# Editing a minibinder against ribonuclease P protein

The target is the ribonuclease P protein component from Verrucomicrobiota.

Target sequence: MRFGKINRLRLAKDFELVKADSTKADCSAFVFYLRPAPERGFSRLAVVTGRRIGCAVERNRARRIIREIFRKTAPEFETACDIIVFMRRGWEKFDFRALEAKFAKAARRALSQKRDAKI

Starting binder: QEEPPIEIDFEGDPDARLWALEALKAIAEDMLEEARRRGDRDPEWVEFAREVARDAARQLREELARRLQ

In silico complex, binder last:
């Protein structure tokens, strides 16, 4: 038995479940994906930037802003969730509060949709 | 000094890396399929999706190899 190792077949199944369970929102500044993870006591984030969204300083700033927004917003989620953000060119047109509002709105809508579907 | 084409930050759980890489690969592949269906109206976004899919797949293989030792 391989302690601490993840079976490759299990990972392929997890991959299909993540895709099927995720809710997508295009927030113009970024594309937002959320999957509820009520079995965990904490939320998780991945934020992705490509070269074309800006220079290295701007890319680093974009990722840091989204991480900060996540830290502020995640404690207010009704359940733990996994979130993936893909930054888009033009994100810098929006200030921190606008990005925070987009993130929070996307999360609220996604969680509301998943709760309603279970009912 | 060459910069990586894709940069990914993780927050909340360092053990989420494997999940995140699988999700990134799947989502990027879906972005590419959607672009094909609707036509390529945003070539920079399509290229970004290709880079994410390729880089996530590479990192996933490396992470699985590390965990199987």

All structures here are computed, and every verdict on binding comes from scoring their interfaces, not from measurement.

1. What happens with I6L and E7D in the binder's strand? I6 only grazes the target's V48, T49 and G50, while E7 hydrogen-bonds to its T49 and forms salt bridges with its R59 and R63. The variant is predicted to impair binding, so the starting design remains the incumbent. D7 keeps both bridges, but the binder's D9 loses its bridge to the target's R63. The shorter acid may fit these arginines less well, though I6L could also be responsible.

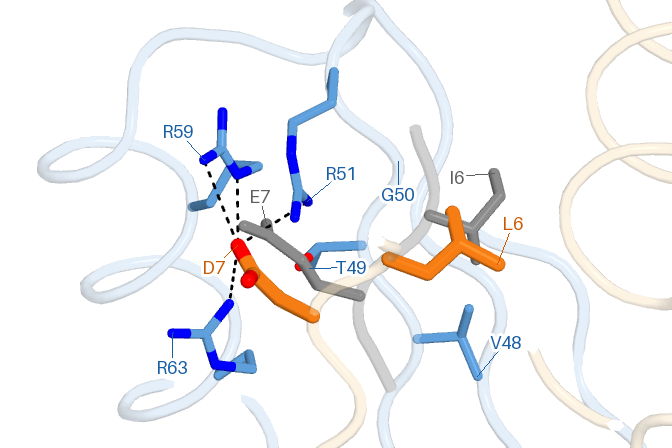
E7D and I6L near the target's T49, R59 and R63, with old side chains gray, new ones orange and target residues blue. The close-ups each come from a single predicted structure, whose polar contacts are dashed; the description keeps to bonds found in a majority of the models.

2. How does the binder fare with D9N, E29Q and Q69E? D9 pairs its backbone with the target's V47 and bridges to its R63 and R67, while the other two positions make no lasting contact. The edits are predicted to destabilize the complex and are dropped. N9 keeps the backbone pairing, but a neutral amide cannot form salt bridges, which is the likeliest cost.

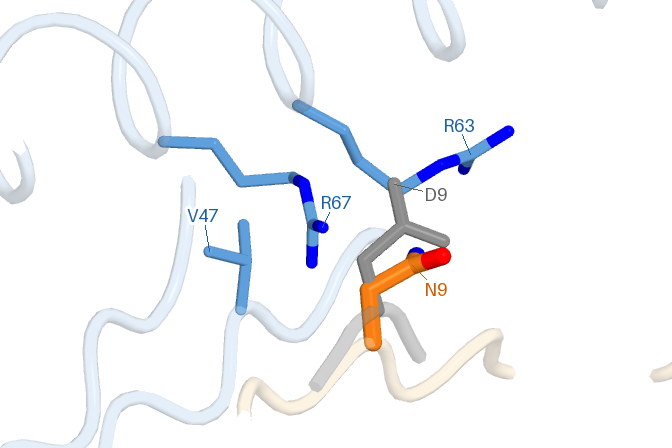
D9N with the target's V47, R63 and R67.

3. What comes of E7L with A23P? The binder's E7 engages the target's T49, R59 and R63, and A23, in the first helix, rests on the target's V18. This variant is far inferior by the score and is discarded. It has no reliable pose from which to read contacts. Leucine removes a charge and proline tends to break helices, so either could contribute.

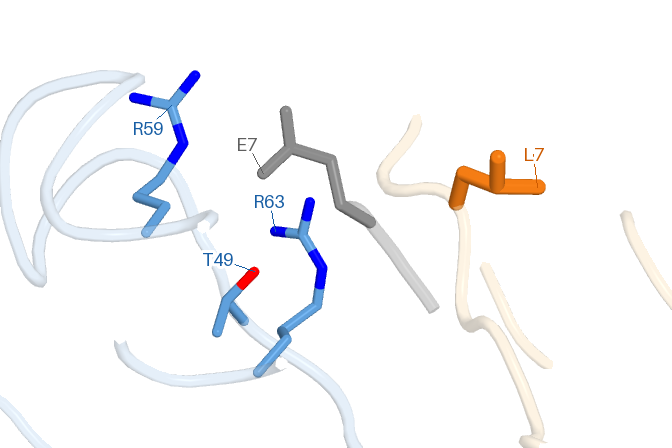
E7L near the target's T49, R59 and R63, with the variant overlaid on the earlier pose.

4. What do E11V and E22R do? At the end of the binder's strand, E11 pairs with the target's L45, lies against its F70 and bridges to its R67 and R71. E22 touches the target's L11. The pair is predicted to boost binding and becomes the incumbent. V11 gives up the bridges but keeps the backbone pairing and contact with the target's L45, R67 and F70, while R22 gains a bridge to its D14. A strand-favoring valine may suit this partly nonpolar spot, but the credit cannot be divided.

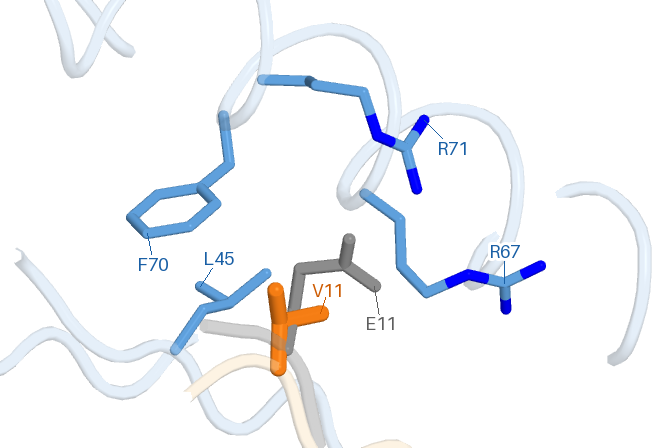
E11V among the target's L45, R67, F70 and R71.

5. What about A20G, A23M and L24V in the binder's first helix? A20 skims the target's A46, A23 meets its V18, and L24 sits on its V48, I84 and F86. Together they are predicted to stabilize the complex, and all are carried forward. M23 reaches the target's I84, V24 keeps the leucine's partners, and the binder's F10 regains contact with the target's A46. Trimming two side chains and lengthening another may seat the helix better on this nonpolar sheet.

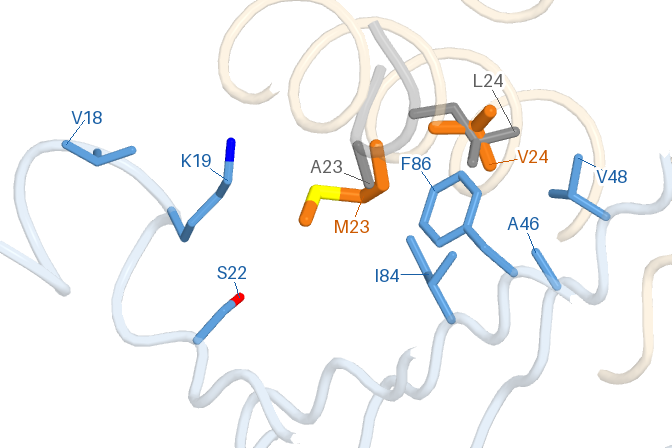
L24V and A23M near the target's V18, V48, I84 and F86.

6. How do the loop edits P5Q and D13W turn out? The binder's P5 has no regular partner, while D13 lies on the target's F42 and bridges to its R44. The variant is predicted to diminish binding sharply and is set aside. Q5 makes only glancing contacts. W13 touches both of the aspartate's partners, but its bulk apparently does not make up for the missing charge pair.

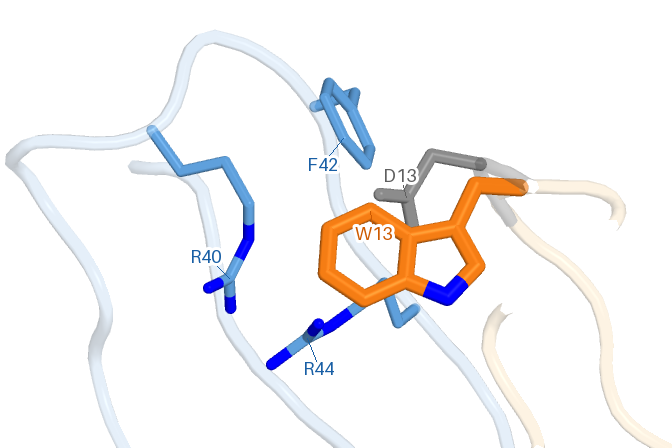
D13W with the target's R40, F42 and R44.

7. Where do P5K, I27H and A57G lead? Of these binder residues, only I27 is steadily engaged, with the target's Y33, I84 and F86. The score is about level, and the incumbent stays. H27 keeps those partners and adds the target's V18, suggesting that a polar ring fits here. Elsewhere, salt bridges are both gained and lost, perhaps cancelling out.

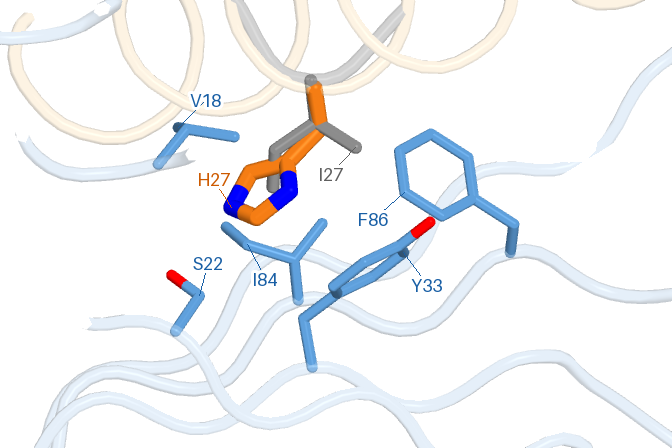
I27H near the target's V18, Y33, I84 and F86, with the old binder overlaid on the new pose.

8. What follows from F10Y, D13N and D42N? The binder's F10 rests on the target's A46, D13 meets its F42 and R44, and D42 brushes its R88. The set is predicted to destabilize the complex greatly and is not kept. Y10 retains its partner, N42 has no steady contact, and N13 loses the bridge to the target's R44. Since asparagine is close to aspartate in size, charge is a suspect, although the other edits may add to the loss.

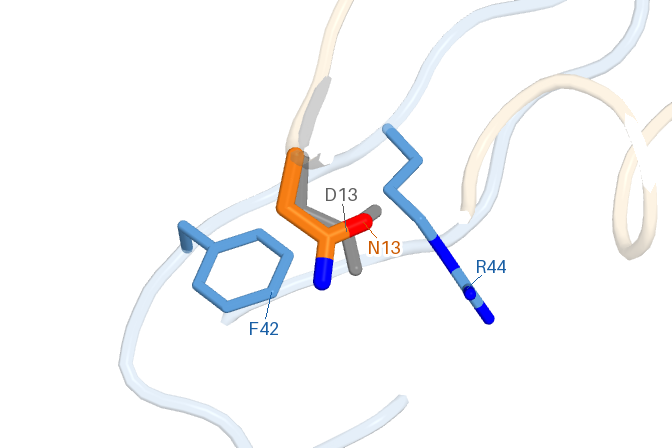
D13N by the target's F42 and R44, with the old binder overlaid on the new pose.

9. What is the effect of D9W and E44W? The binder's D9 bridges to the target's R63 and R67, and E44, in the second helix, touches its R52 and bridges to its R89. A large predicted impairment of binding leaves the incumbent in place. W9 still lies against its arginines, while W44 has no lasting partner. Aromatic rings seem a poor exchange for acids on so basic a surface.

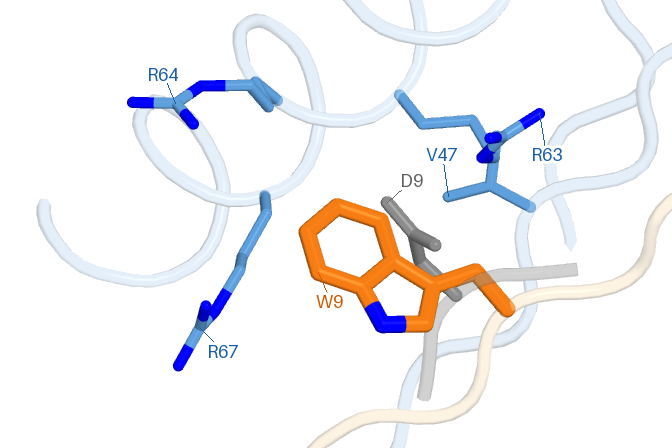
D9W with the target's V47, R63, R64 and R67.

10. And what of P5Y with D13Y? The binder's P5 is largely free of the target, whereas D13 holds the target's F42 and R44. By the score the variant is much inferior, and it is dropped. Y5 adds a backbone hydrogen bond to the target's R51, but Y13 scarcely reaches either former partner. Once more, a large loss accompanies removal of this aspartate, which points to its salt bridge.

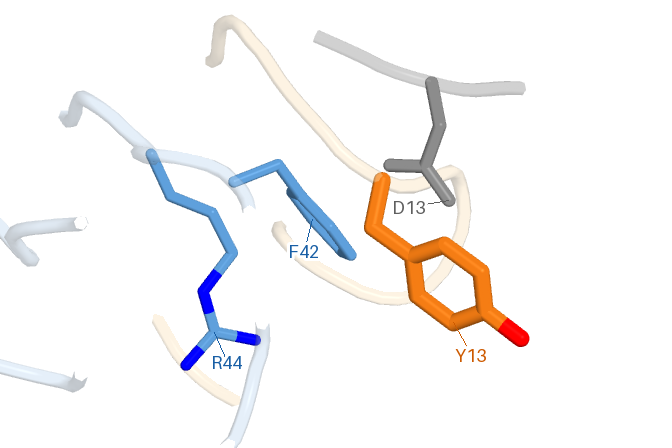
D13Y beside the target's F42 and R44.

11. What results from R22V, I27H and A49L? In the incumbent, R22 and A49 lack steady contacts, and I27 lies on the target's Y33, I84 and F86. The combination is predicted to improve binding and takes over as the incumbent. V22 meets the target's F15, and H27 sits against its K19, Y33 and F86. L49 stays off the interface, but the nearby binder residue V52 now reaches the target's V48. L49 may therefore adjust how the helices sit, though no edit is isolated.

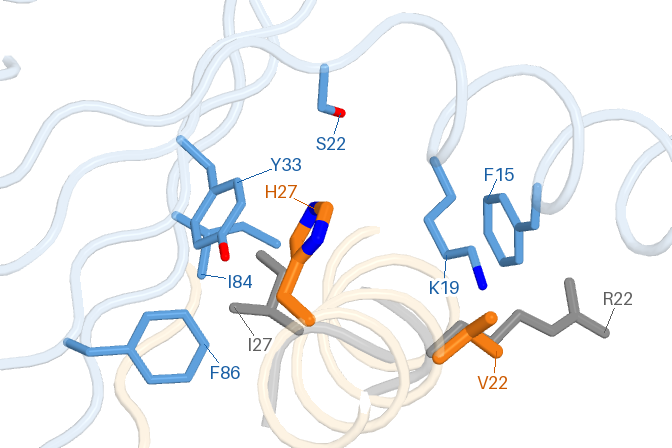
I27H and R22V near the target's F15, K19, Y33 and F86, with the old binder overlaid on the new pose.

12. What do V22R and V52A change? The binder's V22 touches the target's F15, and V52 touches its V48. Predicted binding hardly moves, so the incumbent is retained. R22 also rests on the target's F15, while the smaller A52 nearly loses its partner. Neither valine appears essential.

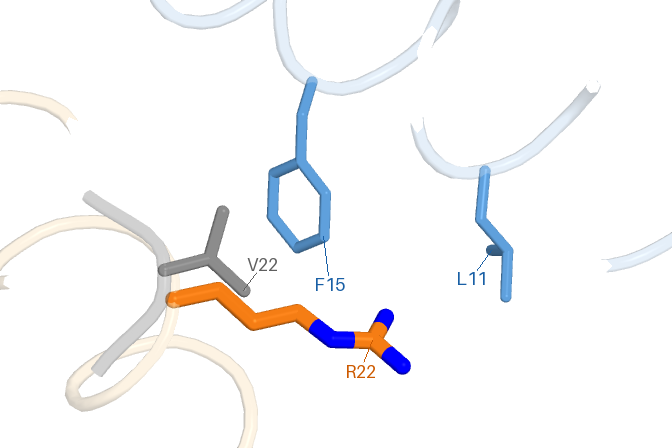
V22R with the target's L11 and F15.

13. How does the binder's strand respond to D9Y and F10E? D9 engages the target's V47, R63 and R67, and F10 covers its A46. The edits are predicted to diminish binding severely and are rejected. The strand slips by two residues: Y9 now pairs with the target's L45, and E7 with its V47 instead of T49. E10 finds no steady partner. Losing both an acid and a nonpolar anchor probably unsettles the original alignment.

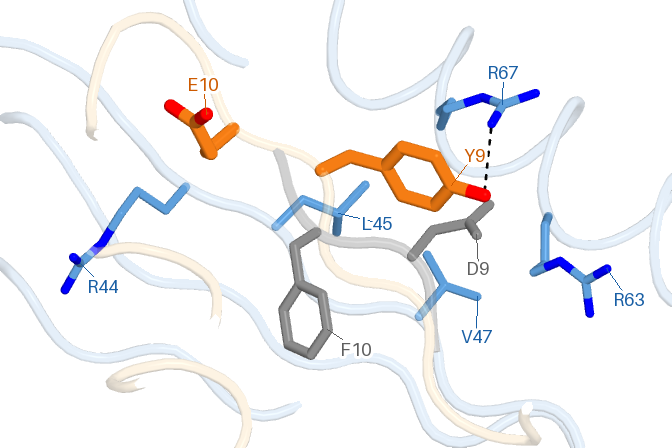
D9Y and F10E near the target's L45, V47, R63 and R67, with the old binder overlaid on the new pose.

14. What happens with I6V, V22R and K25R? The binder's I6 skims the target's strand around T49, V22 meets its F15, and K25 has no regular contact. The variant roughly ties with the incumbent, which stays. V6 and R25 touch the target only lightly. R22 bridges to the target's D14 but also approaches its positive R10, so attraction and repulsion may offset each other.

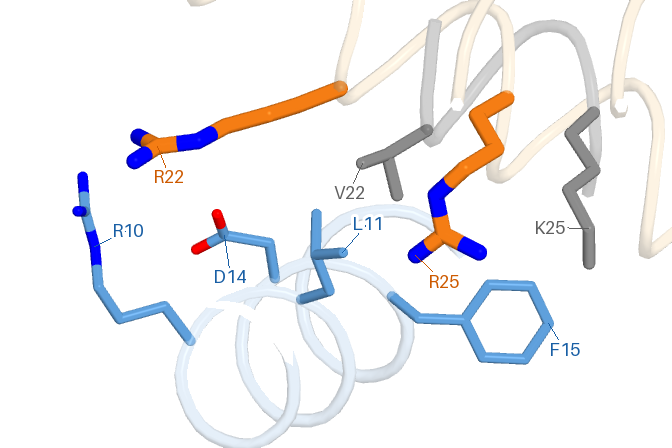
V22R and K25R near the target's R10, L11, D14 and F15.

15. How do I6A, E44L and E51F fare? The binder's I6 is only lightly engaged, while E44 and E51 bridge to the target's R89 and R52, respectively. They are predicted to destabilize the complex and are left behind. L44 merely touches the target's R89, F51 has no steady partner, and the binder's E7 loses its bridge to the target's R59. The combined loss of charge pairs is a plausible cause.

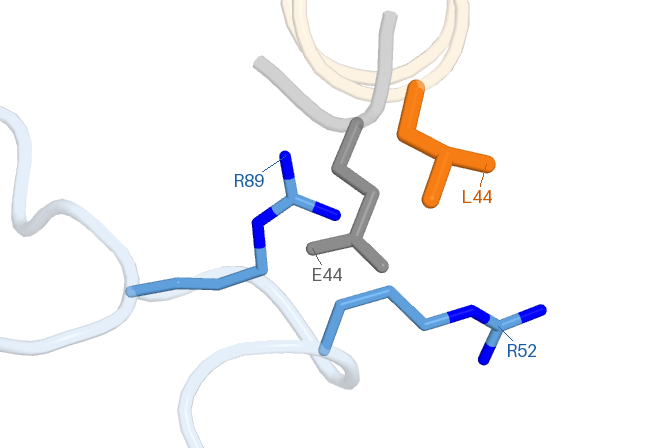
E44L with the target's R52 and R89.

16. What comes of I6M, E7L and A28Y? The binder's I6 and A28 graze the target's V48 and F86, respectively, and E7 engages its T49, R59 and R63. The variant is inferior by the score and is not adopted. M6 and Y28 make fuller contact, but L7 keeps only its backbone pairing, and the lost polar contacts probably outweigh the added packing. A pose survives with leucine here, hinting that proline contributed to the result in variant 3.

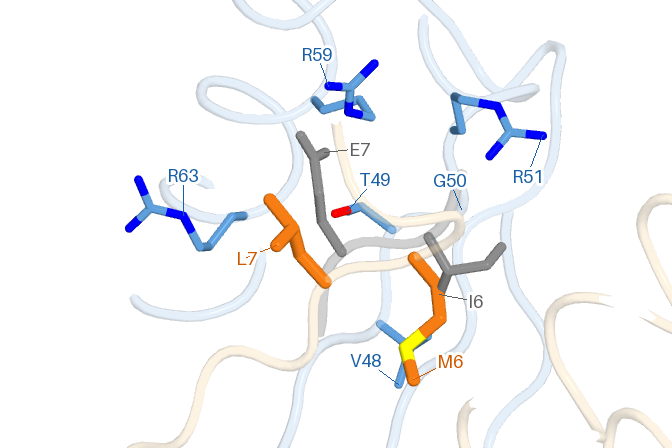
E7L and I6M near the target's V48, T49, R59 and R63.

17. What do E3P, V22R and E29A bring? In the incumbent, E3 brushes the target's R51 and R59, V22 lies on its F15, and E29 has no lasting partner. Predicted stability is essentially unchanged, and the incumbent holds. P3 rests on the target's R51, and R22 on its F15. The two acids removed had no steady salt bridges here, which may explain the tolerance.

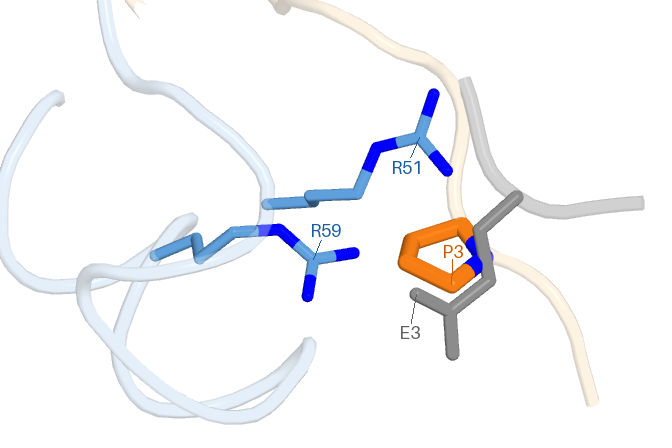
E3P beside the target's R51 and R59.

18. What about I8V with E44Y? The binder's I8 sits on the target's V48, and E44 meets its R52 and R89. The score is much the same, so the edits are not carried forward. V8 preserves the nonpolar contact, and Y44 lies against the target's R89 without a salt bridge. That bridge seems dispensable, shifting suspicion toward the companion edits in variants 9 and 15.

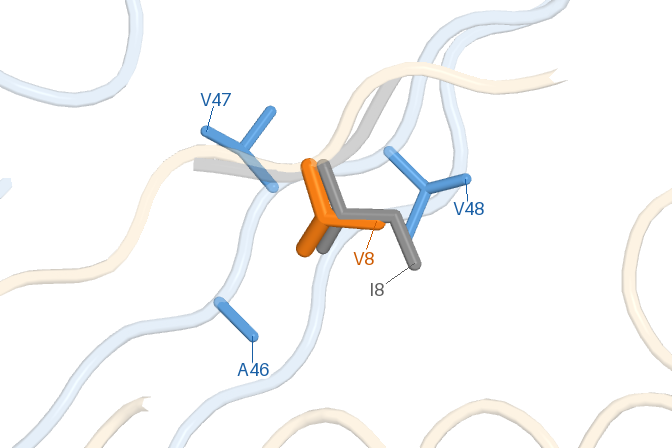
I8V with the target's A46, V47 and V48.

19. Where do D9R and D30E lead? The binder's D9 bridges to the target's R63 and R67, and D30 to its K19. The pair is predicted to impair binding, and the incumbent stands. R9 keeps its backbone pairing but puts a positive charge beside the target's R63, while E30 only skims the target's K19. Repulsion and lost bridges probably both count.

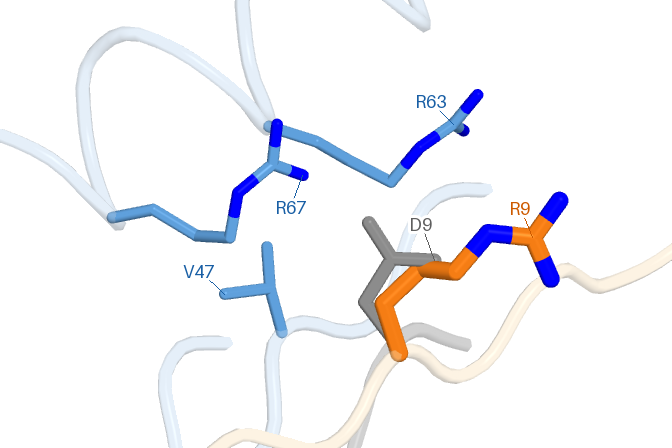
D9R with the target's V47, R63 and R67.

The best design is variant 11, which is far superior to the start by the score. Relative to the start, it carries E11V, A20G, E22V, A23M, L24V, I27H and A49L.

Final binder: QEEPPIEIDFVGDPDARLWGLVMVKAHAEDMLEEARRRGDRDPEWVEFLREVARDAARQLREELARRLQ

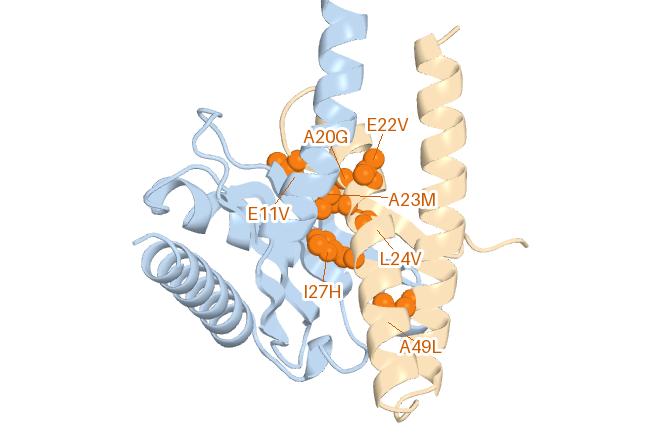
The final complex, with the target pale blue, the binder pale orange and side chains that differ from the start as orange spheres.

Against this target, the predictions favor a binder strand whose positions 7, 9 and 11 pair with the target's T49, V47 and L45. They also favor acids at binder positions 7, 9 and 13, facing the target's R59, R63, R67 and R44. Every variant replacing one of those residues scores lower, though always alongside other edits. Valine serves at position 11, and nonpolar side chains at 8 and 10 cover the target's V48 and A46.

In the binder's helices, the preferred model spreads W19, M23, V24, H27, M31 and F48 over a largely nonpolar face that includes the target's F15, V18, Y33, V48, I84 and F86. Acids at binder positions 30, 34 and 51 meet basic residues around it, while positions 3, 22, 29, 44 and 52 allow some variety. The predictions argue against trading the key acids for neutral, aromatic or positive side chains, and more tentatively against a charge at position 10 or proline within the first helix.